Mutations in an antibody Fv against a Bacillales thioredoxin domain-containing protein

The target was a thioredoxin domain-containing protein from Bacillales, its residues written without a prefix: MQELTQQELIVRVNEGEAGPLAVFMYTPLCGTCKVTERMLDIILTMKPNLPLVKSNINFLPQISQEWQIASVPCIVIIEPGKEKEFMYRMQSVDEIYRRLKPLVEQELE

The starting Fv had heavy (H:) and light (L:) chains, each numbered sequentially: VH: QVQLVQSGAEVKKPGASVKVSCKAFGYTFANDLFHWVRQAPGQGLEWVGWILHSLGATRYAQKFQGRVTMTRDTSISTAYMELSRLRSDDTAVYYCARERISPEDVDLSWGQGTMVTVSS VL: DIQMTQSPSSVSASVGDRVTIACQASQYIDDDLNWYQQRPGKAPQLLIYKATSLQSGVPSRFSGSGSGTDFTLTINSLQPEDFATYYCQQDETTPWTFGGGTKLEIK

In silico complex, binder last:
């Protein structure tokens, strides 16, 4: 899973032809973040082309404020023409997979 | 709390395949990983791979890639490991271990093991 | 792969003794280290998880310490049922890797 800096993330989401993106927001000393990342790695085994990146929220002062990220772990789902969606309390690989799987199909379009 | 019961011992010739089963008694959930670990006689423990019970995703140790296939049947809460092109150094006890992915505690249960003997 | 080096390979001790087993990881694994007890002919049983946390039902004479790369299992006041082989194992990443084992023999 690719790590993005704040500037890289800003560029990626503001690209004129940017496809959908899921951003896993985490901190290094977060136990629930470790579990969430493990679930996402399992999902990537099934969908290697999923547009999924991660970013350490400690280095995202602008984005965390502008996007109003309430806590970590968080998955931010960004789809062209839609409001950002924020996933918290990710307890099930199946639940996360169901929400993220369509992003691969949209990316190919 | 979950009890894992594995299939019985197997004796195979080199070049054959073996399929070991691991049935979970109790509840299985979406976040259940079934690991397979083997132990050759008088040797230590070696990880073979895992299967996610709900979705069937797998990961195999590189050493076994191309020879191992892990499957499951969610209707009977059973995980399977099939190892092909057997050779004498595959002789080992094969354990399944169920890990429930959780942020709080390590929730891990072991099956009783299945002895697989590969000899001419 | 993360290699786990365990020492000693065997130890002989008496009931009531204190026994210490060492485990070293080839790279930083934080506290993602488990200790197992395996009795002859039986599956491994989890004793310690997250380097220091005692598994439910495990006697308090067992304790774990360490973080990063250097870890220790300690058995205080050794009992006859503690005759077994002990393994450390990292679960920071796959593949899971195990130490070579320490065979504890009771005099």
């Amino acid at each position: 899973m690719q790590e993005l800096t704040q500037q890289e993330l800003i560029v990626r989401v503001n690209e004129g032809e940017a496809g959908p993106l899921a951003v896993f927001m985490y901190t290094p000393l977060c136990g629930t973040c470790k579990v969430t990342e493990r679930m996402l790695d399992i999902i990537l085994t099934m969908k290697p082309n999923l547009p999924l990146v991660k970013s350490n929220i400690n280095f995202l002062p602008q984005i965390s404020q502008e996007w109003q990220i309430a806590s970590v772990p968080c998955i931010v789902i960004i789809e062209p023409g839609k409001e950002k969606e924020f996933m918290y309390r990710m307890q099930s690989v199946d639940e996360i997979y169901r929400r993220l799987k369509p992003l691969v199909e949209q990316e190919l379009e | 709390q979950v009890q894992l019961v594995q299939s019985g011992a197997e004796v195979k010739k080199p070049g054959a395949s073996v399929k070991v089963s691991c049935k979970a008694f109790g509840y299985t959930f979406a976040n259940d990983l079934f690991h397979w670990v083997r132990q050759a006689p008088g040797q230590g423990l070696e990880w073979v791979g895992w299967i996610l019970h709900s979705l069937g995703a797998t990961r195999y140790a590189q050493k076994f890639q191309g020879r191992v296939t892990m499957t499951r049947d969610t209707s009977i809460s059973t995980a399977y490991m099939e190892l092909s092109r057997l050779r004498s150094d595959d002789t080992a006890v094969y354990y399944c271990a169920r890990e429930r992915i959780s942020p709080e505690d390590v929730d891990l249960s072991w099956g009783q093991g299945t002895m697989v003997t590969v000899s001419s | 792969d993360i290699q786990m080096t365990q020492s000693p390979s065997s130890v002989s001790a008496s009931v009531g003794d204190r026994v210490t087993i060492a485990c070293q990881a080839s790279q930083y694994i934080d506290d993602d280290l488990n200790w197992y007890q395996q009795r002859p002919g039986k599956a491994p049983q989890l004793l310690i998880y997250k380097a220091t946390s005692l598994q439910s039902g495990v006697p308090s004479r067992f304790s774990g310490s360490g973080s990063g790369t250097d870890f220790t299992l300690t058995i205080n006041s050794l009992q006859p049922e503690d005759f077994a082989t002990y393994y450390c194992q990292q679960d920071e990443t796959t593949p899971w890797t195990f130490g070579g084992g320490t065979k504890l023999e009771i005099k």

All structures and binding outcomes here were computed, and none was measured.

The first design, H:His35Asp/H:Glu99Asp, was predicted to bind far more weakly than the starting Fv, which served as the template until a design improved on it. H:Glu99 in CDR-H3 had formed a salt bridge with Arg38, which H:His35 only grazed. The mutant could not be placed reliably on the target. Aspartate keeps the charge at H:99 but may be too short to reach Arg38.

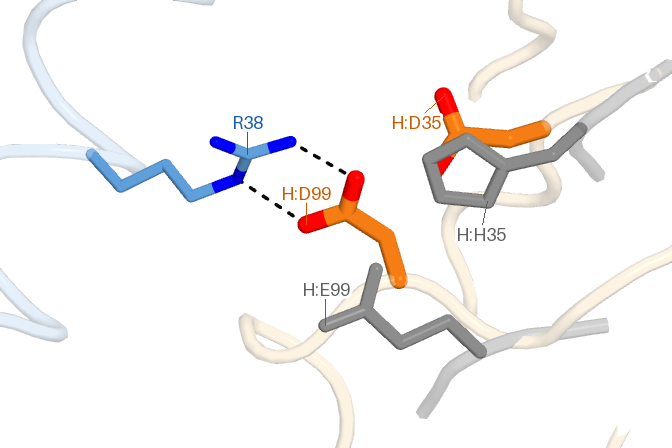
H:His35Asp/H:Glu99Asp beside Arg38, with old side chains gray, new ones orange and target residues blue. These views use one predicted model apiece and draw its polar contacts as dashes; the text follows the consensus of the predictions, so the two can differ.

H:Leu55Trp/H:Ser102Val/L:Glu92Trp was computed to be strongly unfavorable. H:Leu55 in CDR-H2 had rested against Met46, Asp94 and Tyr97, while H:Ser102 and L:Glu92 only brushed Val35 and Lys34, respectively. No dependable complex emerged, possibly because tryptophan was too bulky for the leucine's site.

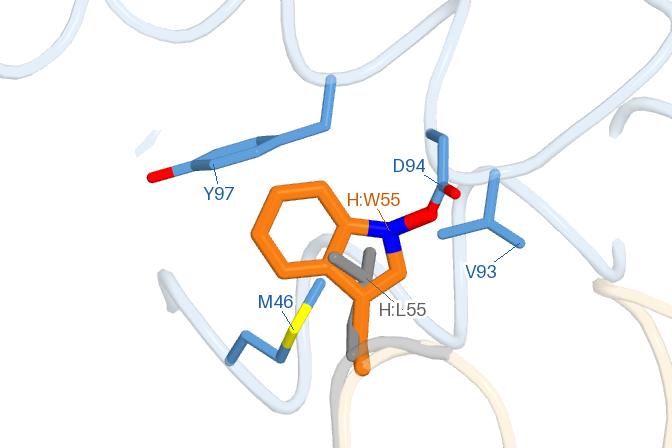
H:Leu55Trp among Met46, Val93, Asp94 and Tyr97.

H:Ala57Leu/L:Asp32Ser was predicted to diminish binding sharply. H:Ala57 had sat against Met46, and L:Asp32 in CDR-L1 had made a salt bridge with Lys34. The new arrangement was uncertain, but crowding near Met46 and loss of the charge pair were both plausible causes.

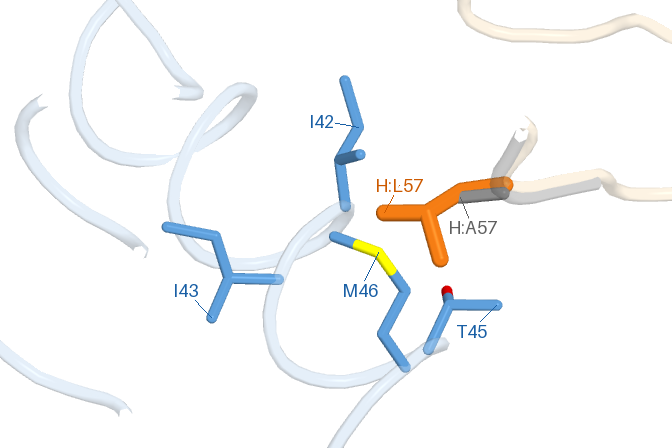
H:Ala57Leu overlaid on the template's pose, near Ile42, Thr45 and Met46.

For H:Thr28Ile/H:Glu99Leu, much weaker binding was predicted, with no settled orientation on the target. H:Thr28 had made no lasting contact, so the likelier cause was replacing the acidic partner of Arg38 with a nonpolar side chain.

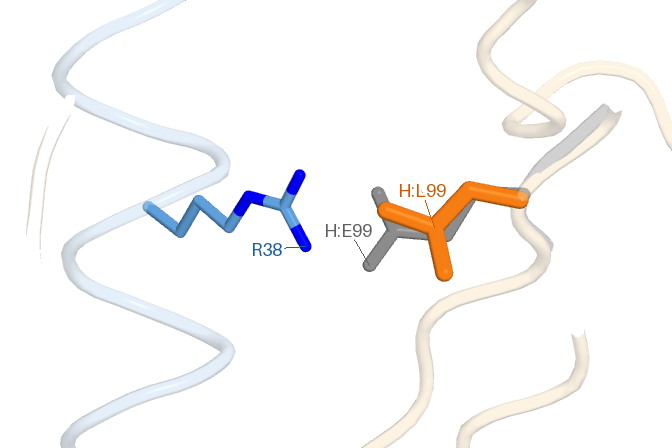
H:Glu99Leu overlaid on the template's pose, beside Arg38.

H:Ala30Arg/H:Ala57Tyr/L:Lys50Asp was computed to be unfavorable. H:Tyr57 kept the Met46 contact and hydrogen-bonded to Tyr97, and L:Asp50 turned a like-charge approach to Lys34 into a salt bridge. However, H:Arg30 brought a positive charge near the target's Arg98, where alanine had merely skimmed Ser92 and Asp94. H:Trp50 shifted from Ile42 to Thr45, and L:Asp30 lost its bridge to Lys34. These costs apparently outweighed the gains, which also included H:Leu52 meeting Met46 and H:Arg59 meeting Thr45.

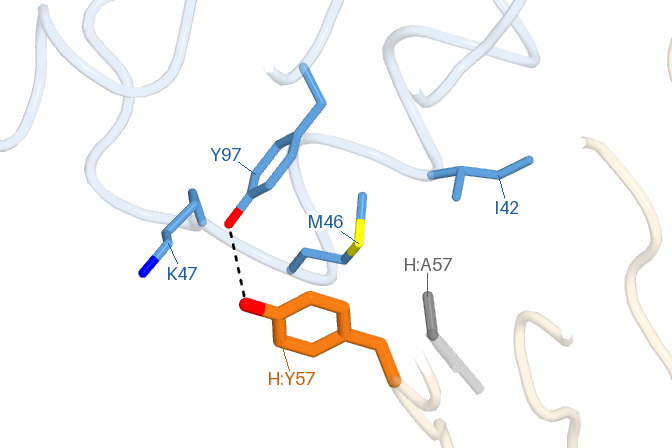
H:Ala57Tyr with Ile42, Met46, Lys47 and Tyr97.

H:Ile101Trp/L:Asp30Gln/L:Asp32Glu was predicted to bind far more weakly. H:Ile101 had lain loosely against Val35, Arg38, Met39 and Ile42, and both aspartates had paired with Lys34. The mutant's contacts were unresolved. Tryptophan may have overfilled its space while the light-chain mutations removed one charge and displaced another.

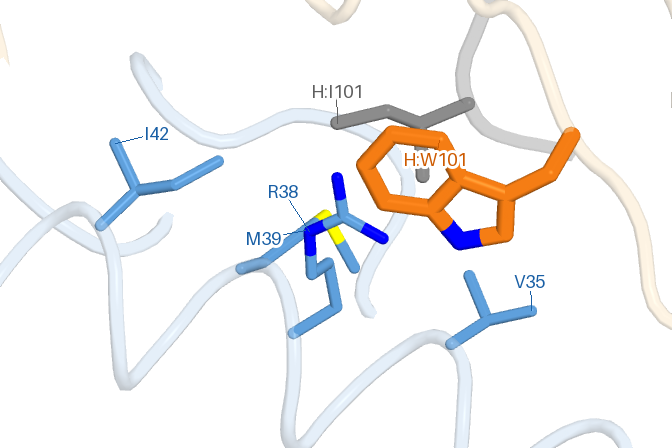
H:Ile101Trp facing Val35, Arg38, Met39 and Ile42.

With H:Asn31Leu/L:Asp32Met, predicted binding diminished greatly, and no trustworthy structure resulted. H:Asn31 in CDR-H1 had hydrogen-bonded to the backbone of Gln91 and Val93. A leucine side chain cannot make such bonds, nor can methionine replace the salt bridge from L:Asp32 to Lys34.

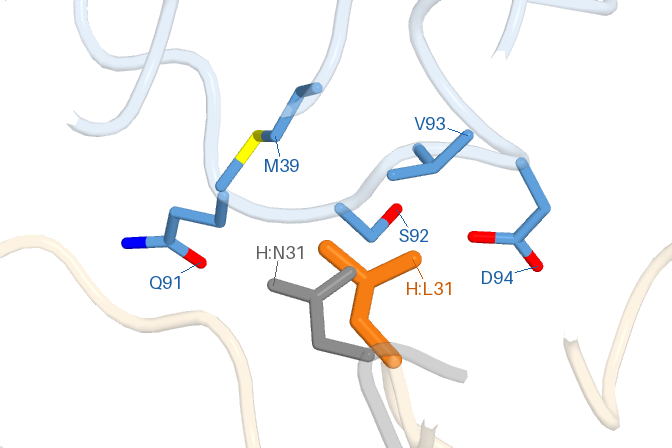
H:Asn31Leu near Gln91, Ser92 and Val93.

H:Leu55Glu/H:Glu99Leu was computed to be highly unfavorable, and its binding geometry was unclear. The mutations removed the acid paired with Arg38 and put one where leucine had packed against Met46, Asp94 and Tyr97. There it would probably be partly buried and repelled by Asp94.

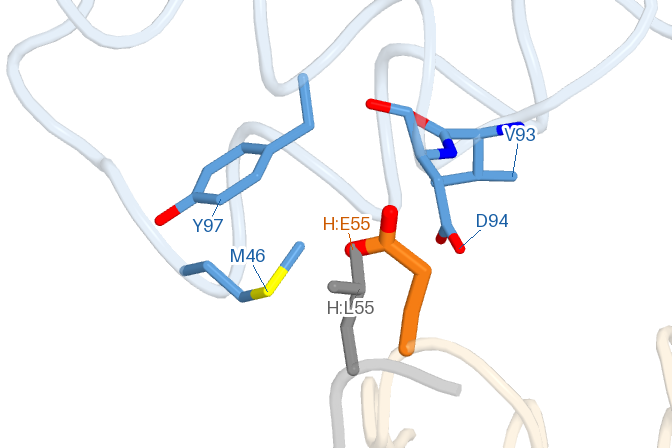
H:Leu55Glu overlaid on the template's pose, near Met46, Asp94 and Tyr97.

H:Leu55Asn/H:Arg59Ser was predicted to bind much more weakly and found no reliable placement. Since H:Arg59 had hardly reached Thr45, suspicion fell on H:55. Asparagine is close to leucine in size but polar, suggesting that the patch around Met46 and Tyr97 needs a nonpolar partner.

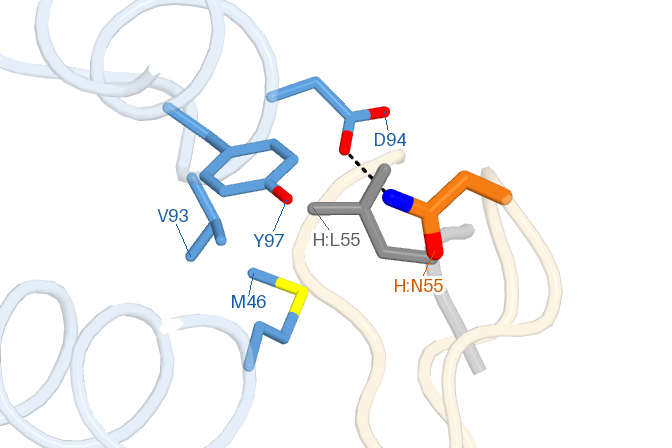
H:Leu55Asn among Met46, Val93, Asp94 and Tyr97.

H:Asn31Tyr/H:Glu99Trp/L:Asp32Met was predicted to diminish binding severely. Larger, uncharged residues replaced those that had bonded to the Gln91 and Val93 backbone, to Arg38 and to Lys34. The complex was too uncertain to show which loss mattered most.

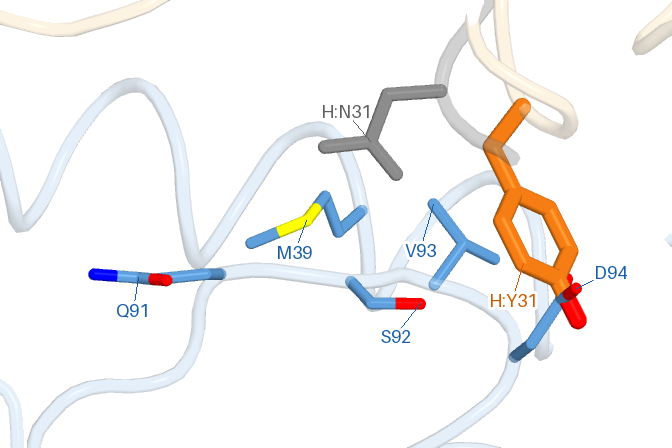
H:Asn31Tyr overlaid on the template's pose, near Gln91, Ser92 and Val93.

For H:Glu99Leu/H:Ile101Leu, the computed effect was unfavorable. H:Leu99 made no steady contact, although L:Asp91 took over as a salt-bridge partner for Arg38. H:Leu101 settled against Met39, which isoleucine had touched only lightly. Those gains seemingly did not repay the loss of H:Glu99.

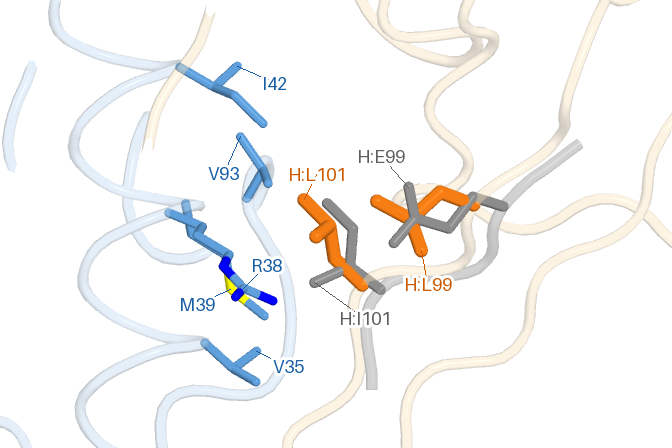
H:Glu99Leu/H:Ile101Leu with Val35, Arg38, Met39 and Ile42.

H:Ala30Lys/H:Asn31Phe was predicted to bind far more weakly, with no well-defined complex. Phenylalanine cannot reproduce the hydrogen bonds from H:Asn31 to the target backbone. Lysine, replacing an alanine at the edge of the interface, may also have approached the target's Arg98, as arginine had.

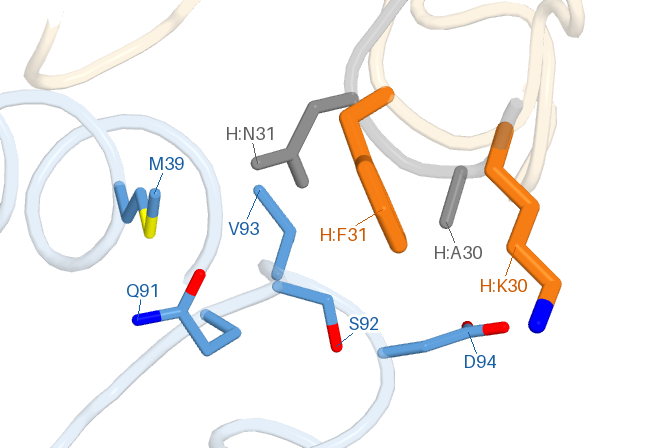
H:Ala30Lys/H:Asn31Phe near Gln91, Ser92, Val93 and Asp94.

H:Asn31Gln/L:Asp30Ser was predicted to diminish binding. H:Gln31 kept the backbone hydrogen bond to Gln91 but not that to Val93, suggesting that the longer amide fitted less well. L:Ser30 only grazed Lys34, where aspartate had formed a salt bridge.

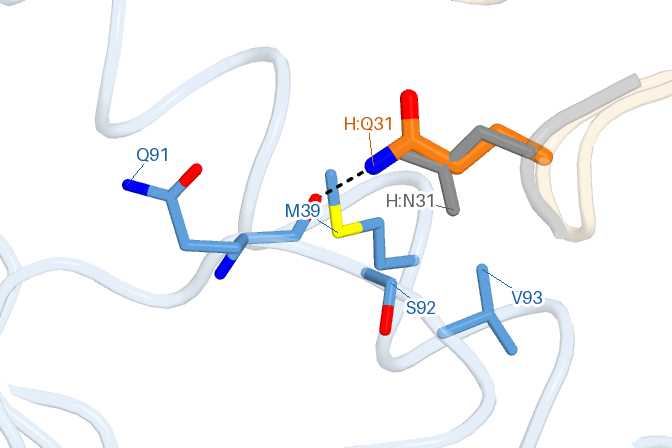
H:Asn31Gln with Met39, Gln91, Ser92 and Val93.

H:Ile101Leu/H:Pro103Ala/L:Asp31Ala was predicted to boost binding and became the template. H:Leu101 again packed against Met39, this time with H:Glu99 retained. Leucine branches farther from the backbone than isoleucine, which may suit this helical surface. H:Ala103 kept the proline's contacts with Thr32 and Val35. Neither residue at L:31 steadily touched the target, but the like-charge approach of L:Lys50 to Lys34 disappeared. The gain could not be assigned to any one mutation.

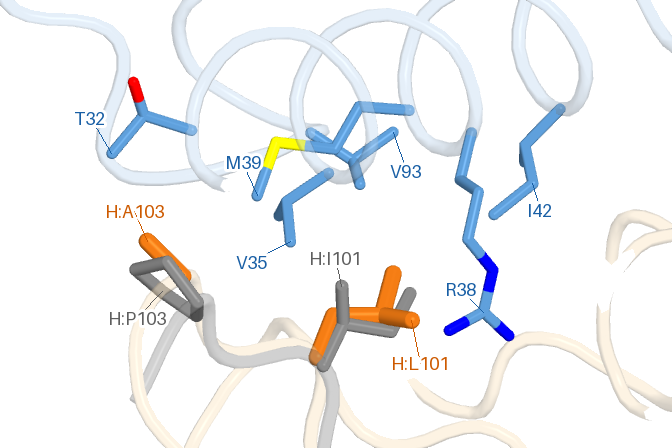
H:Ile101Leu/H:Pro103Ala facing Thr32, Val35, Arg38 and Met39.

H:Thr28Asp/H:Leu52Tyr was predicted to bind more tightly than the new template and replaced it. H:Tyr52 preserved the leucine's packing against Ile42 and Val93, and also leaned on Asp94 and hydrogen-bonded to it. A ring tipped with a hydroxyl plausibly suits a nonpolar patch bordered by an acid. H:28 made no lasting contact before or after, though its contribution was not tested separately.

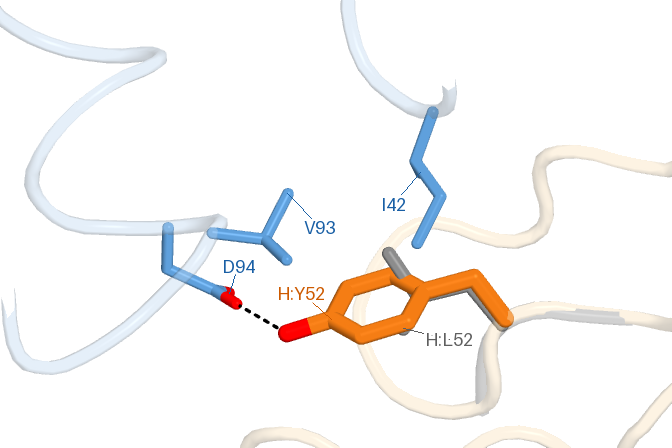
H:Leu52Tyr beside Ile42, Val93 and Asp94.

H:Trp50Leu/H:Leu55Trp/H:Leu101Val was computed to be very unfavorable and gave no credible placement. The side chains covering Ile42 (H:50) and Met39 (H:101) both shrank, while the one against Met46, Asp94 and Tyr97 grew. All remained hydrophobic, so a mismatch in shape was the likely problem.

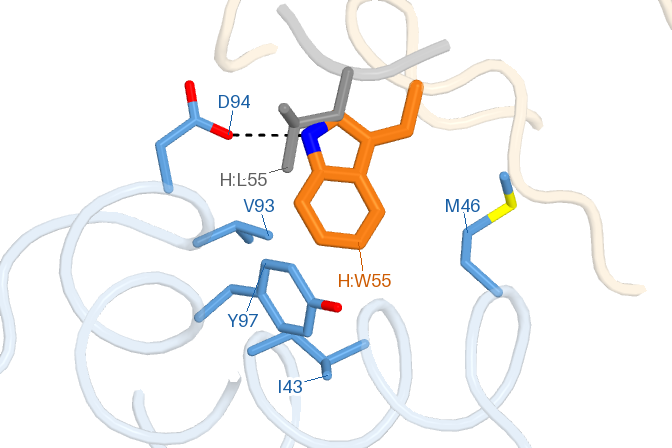
H:Leu55Trp with Ile43, Met46, Asp94 and Tyr97.

With H:Tyr52Leu/L:Asp32Leu, the Fv was predicted to bind much more weakly. H:Leu52 touched Val93 but lacked the tyrosine's contacts with Ile42 and Asp94. L:Leu32 scarcely reached Lys34, and the neighboring L:Asp30 lost its salt bridge too, hinting that L:Asp32 helps hold the lysine in place.

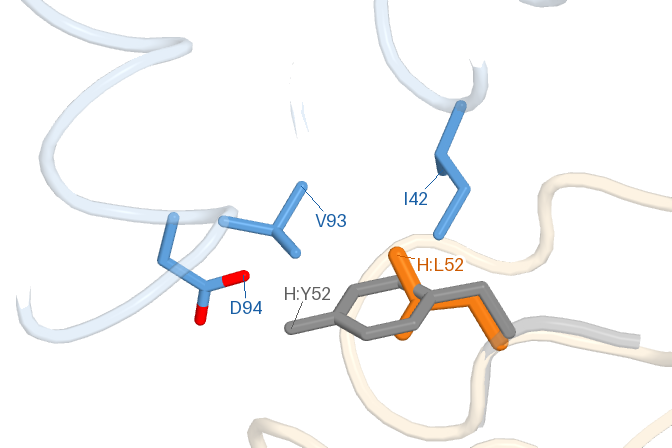
H:Tyr52Leu beside Ile42, Val93 and Asp94.

H:Leu33Ile/H:Leu101Phe was computed to be unfavorable. H:Ile33 retained the leucine's contact with Ile42. H:Phe101 spread beyond Met39 to Val35, Arg38, Ile42 and Val93, while H:Ala103 came away from Val35. The contacts did not clearly explain the result, though the ring may have been too large to fit without disturbing the loop.

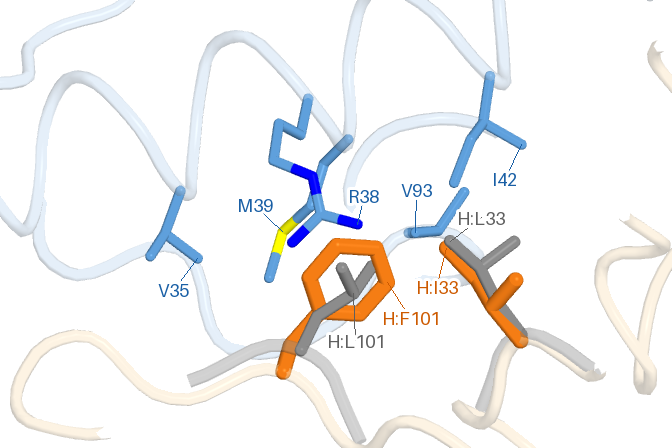
H:Leu33Ile/H:Leu101Phe with Val35, Arg38, Met39, Ile42 and Val93.

The best design overall carried H:Thr28Asp/H:Leu52Tyr/H:Ile101Leu/H:Pro103Ala/L:Asp31Ala. Its interface was modelled with confidence, and it was predicted to bind far more tightly than the starting Fv.

Its sequence was: VH: QVQLVQSGAEVKKPGASVKVSCKAFGYDFANDLFHWVRQAPGQGLEWVGWIYHSLGATRYAQKFQGRVTMTRDTSISTAYMELSRLRSDDTAVYYCARERLSAEDVDLSWGQGTMVTVSS VL: DIQMTQSPSSVSASVGDRVTIACQASQYIDADLNWYQQRPGKAPQLLIYKATSLQSGVPSRFSGSGSGTDFTLTINSLQPEDFATYYCQQDETTPWTFGGGTKLEIK

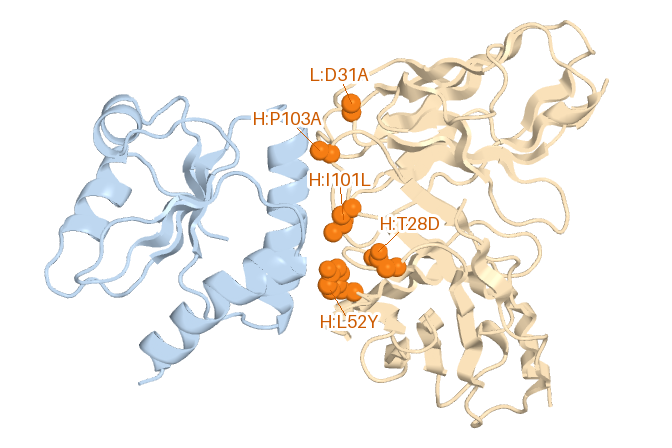
The final complex, with the target pale blue, the binder pale orange and side chains that differ from the start as orange spheres.

The predictions favored closely fitted nonpolar side chains along the target's helices: H:Leu33 and H:Trp50 on Ile42, H:Leu55 on Met46 and Tyr97, H:Ala57 on Met46, H:Leu101 on Met39, and H:Ala103 on Thr32 and Val35. Beside these they favored specific hydrogen bonds, from H:Asn31 to the Val93 backbone and from H:Ser54 and H:Tyr52 to Asp94, with the tyrosine ring also covering Ile42 and Val93. The target's basic residues were best met by acids, with H:Glu99 at Arg38 and L:Asp30, L:Asp32 and L:Glu92 around Lys34.

The predictions went against designs that removed or resized those acids, replaced H:Asn31, made H:55 polar or bulky, enlarged H:57, put an aromatic ring at H:101, or added a positive charge at H:30. Because mutations always came in groups, each of these preferences remains an inference.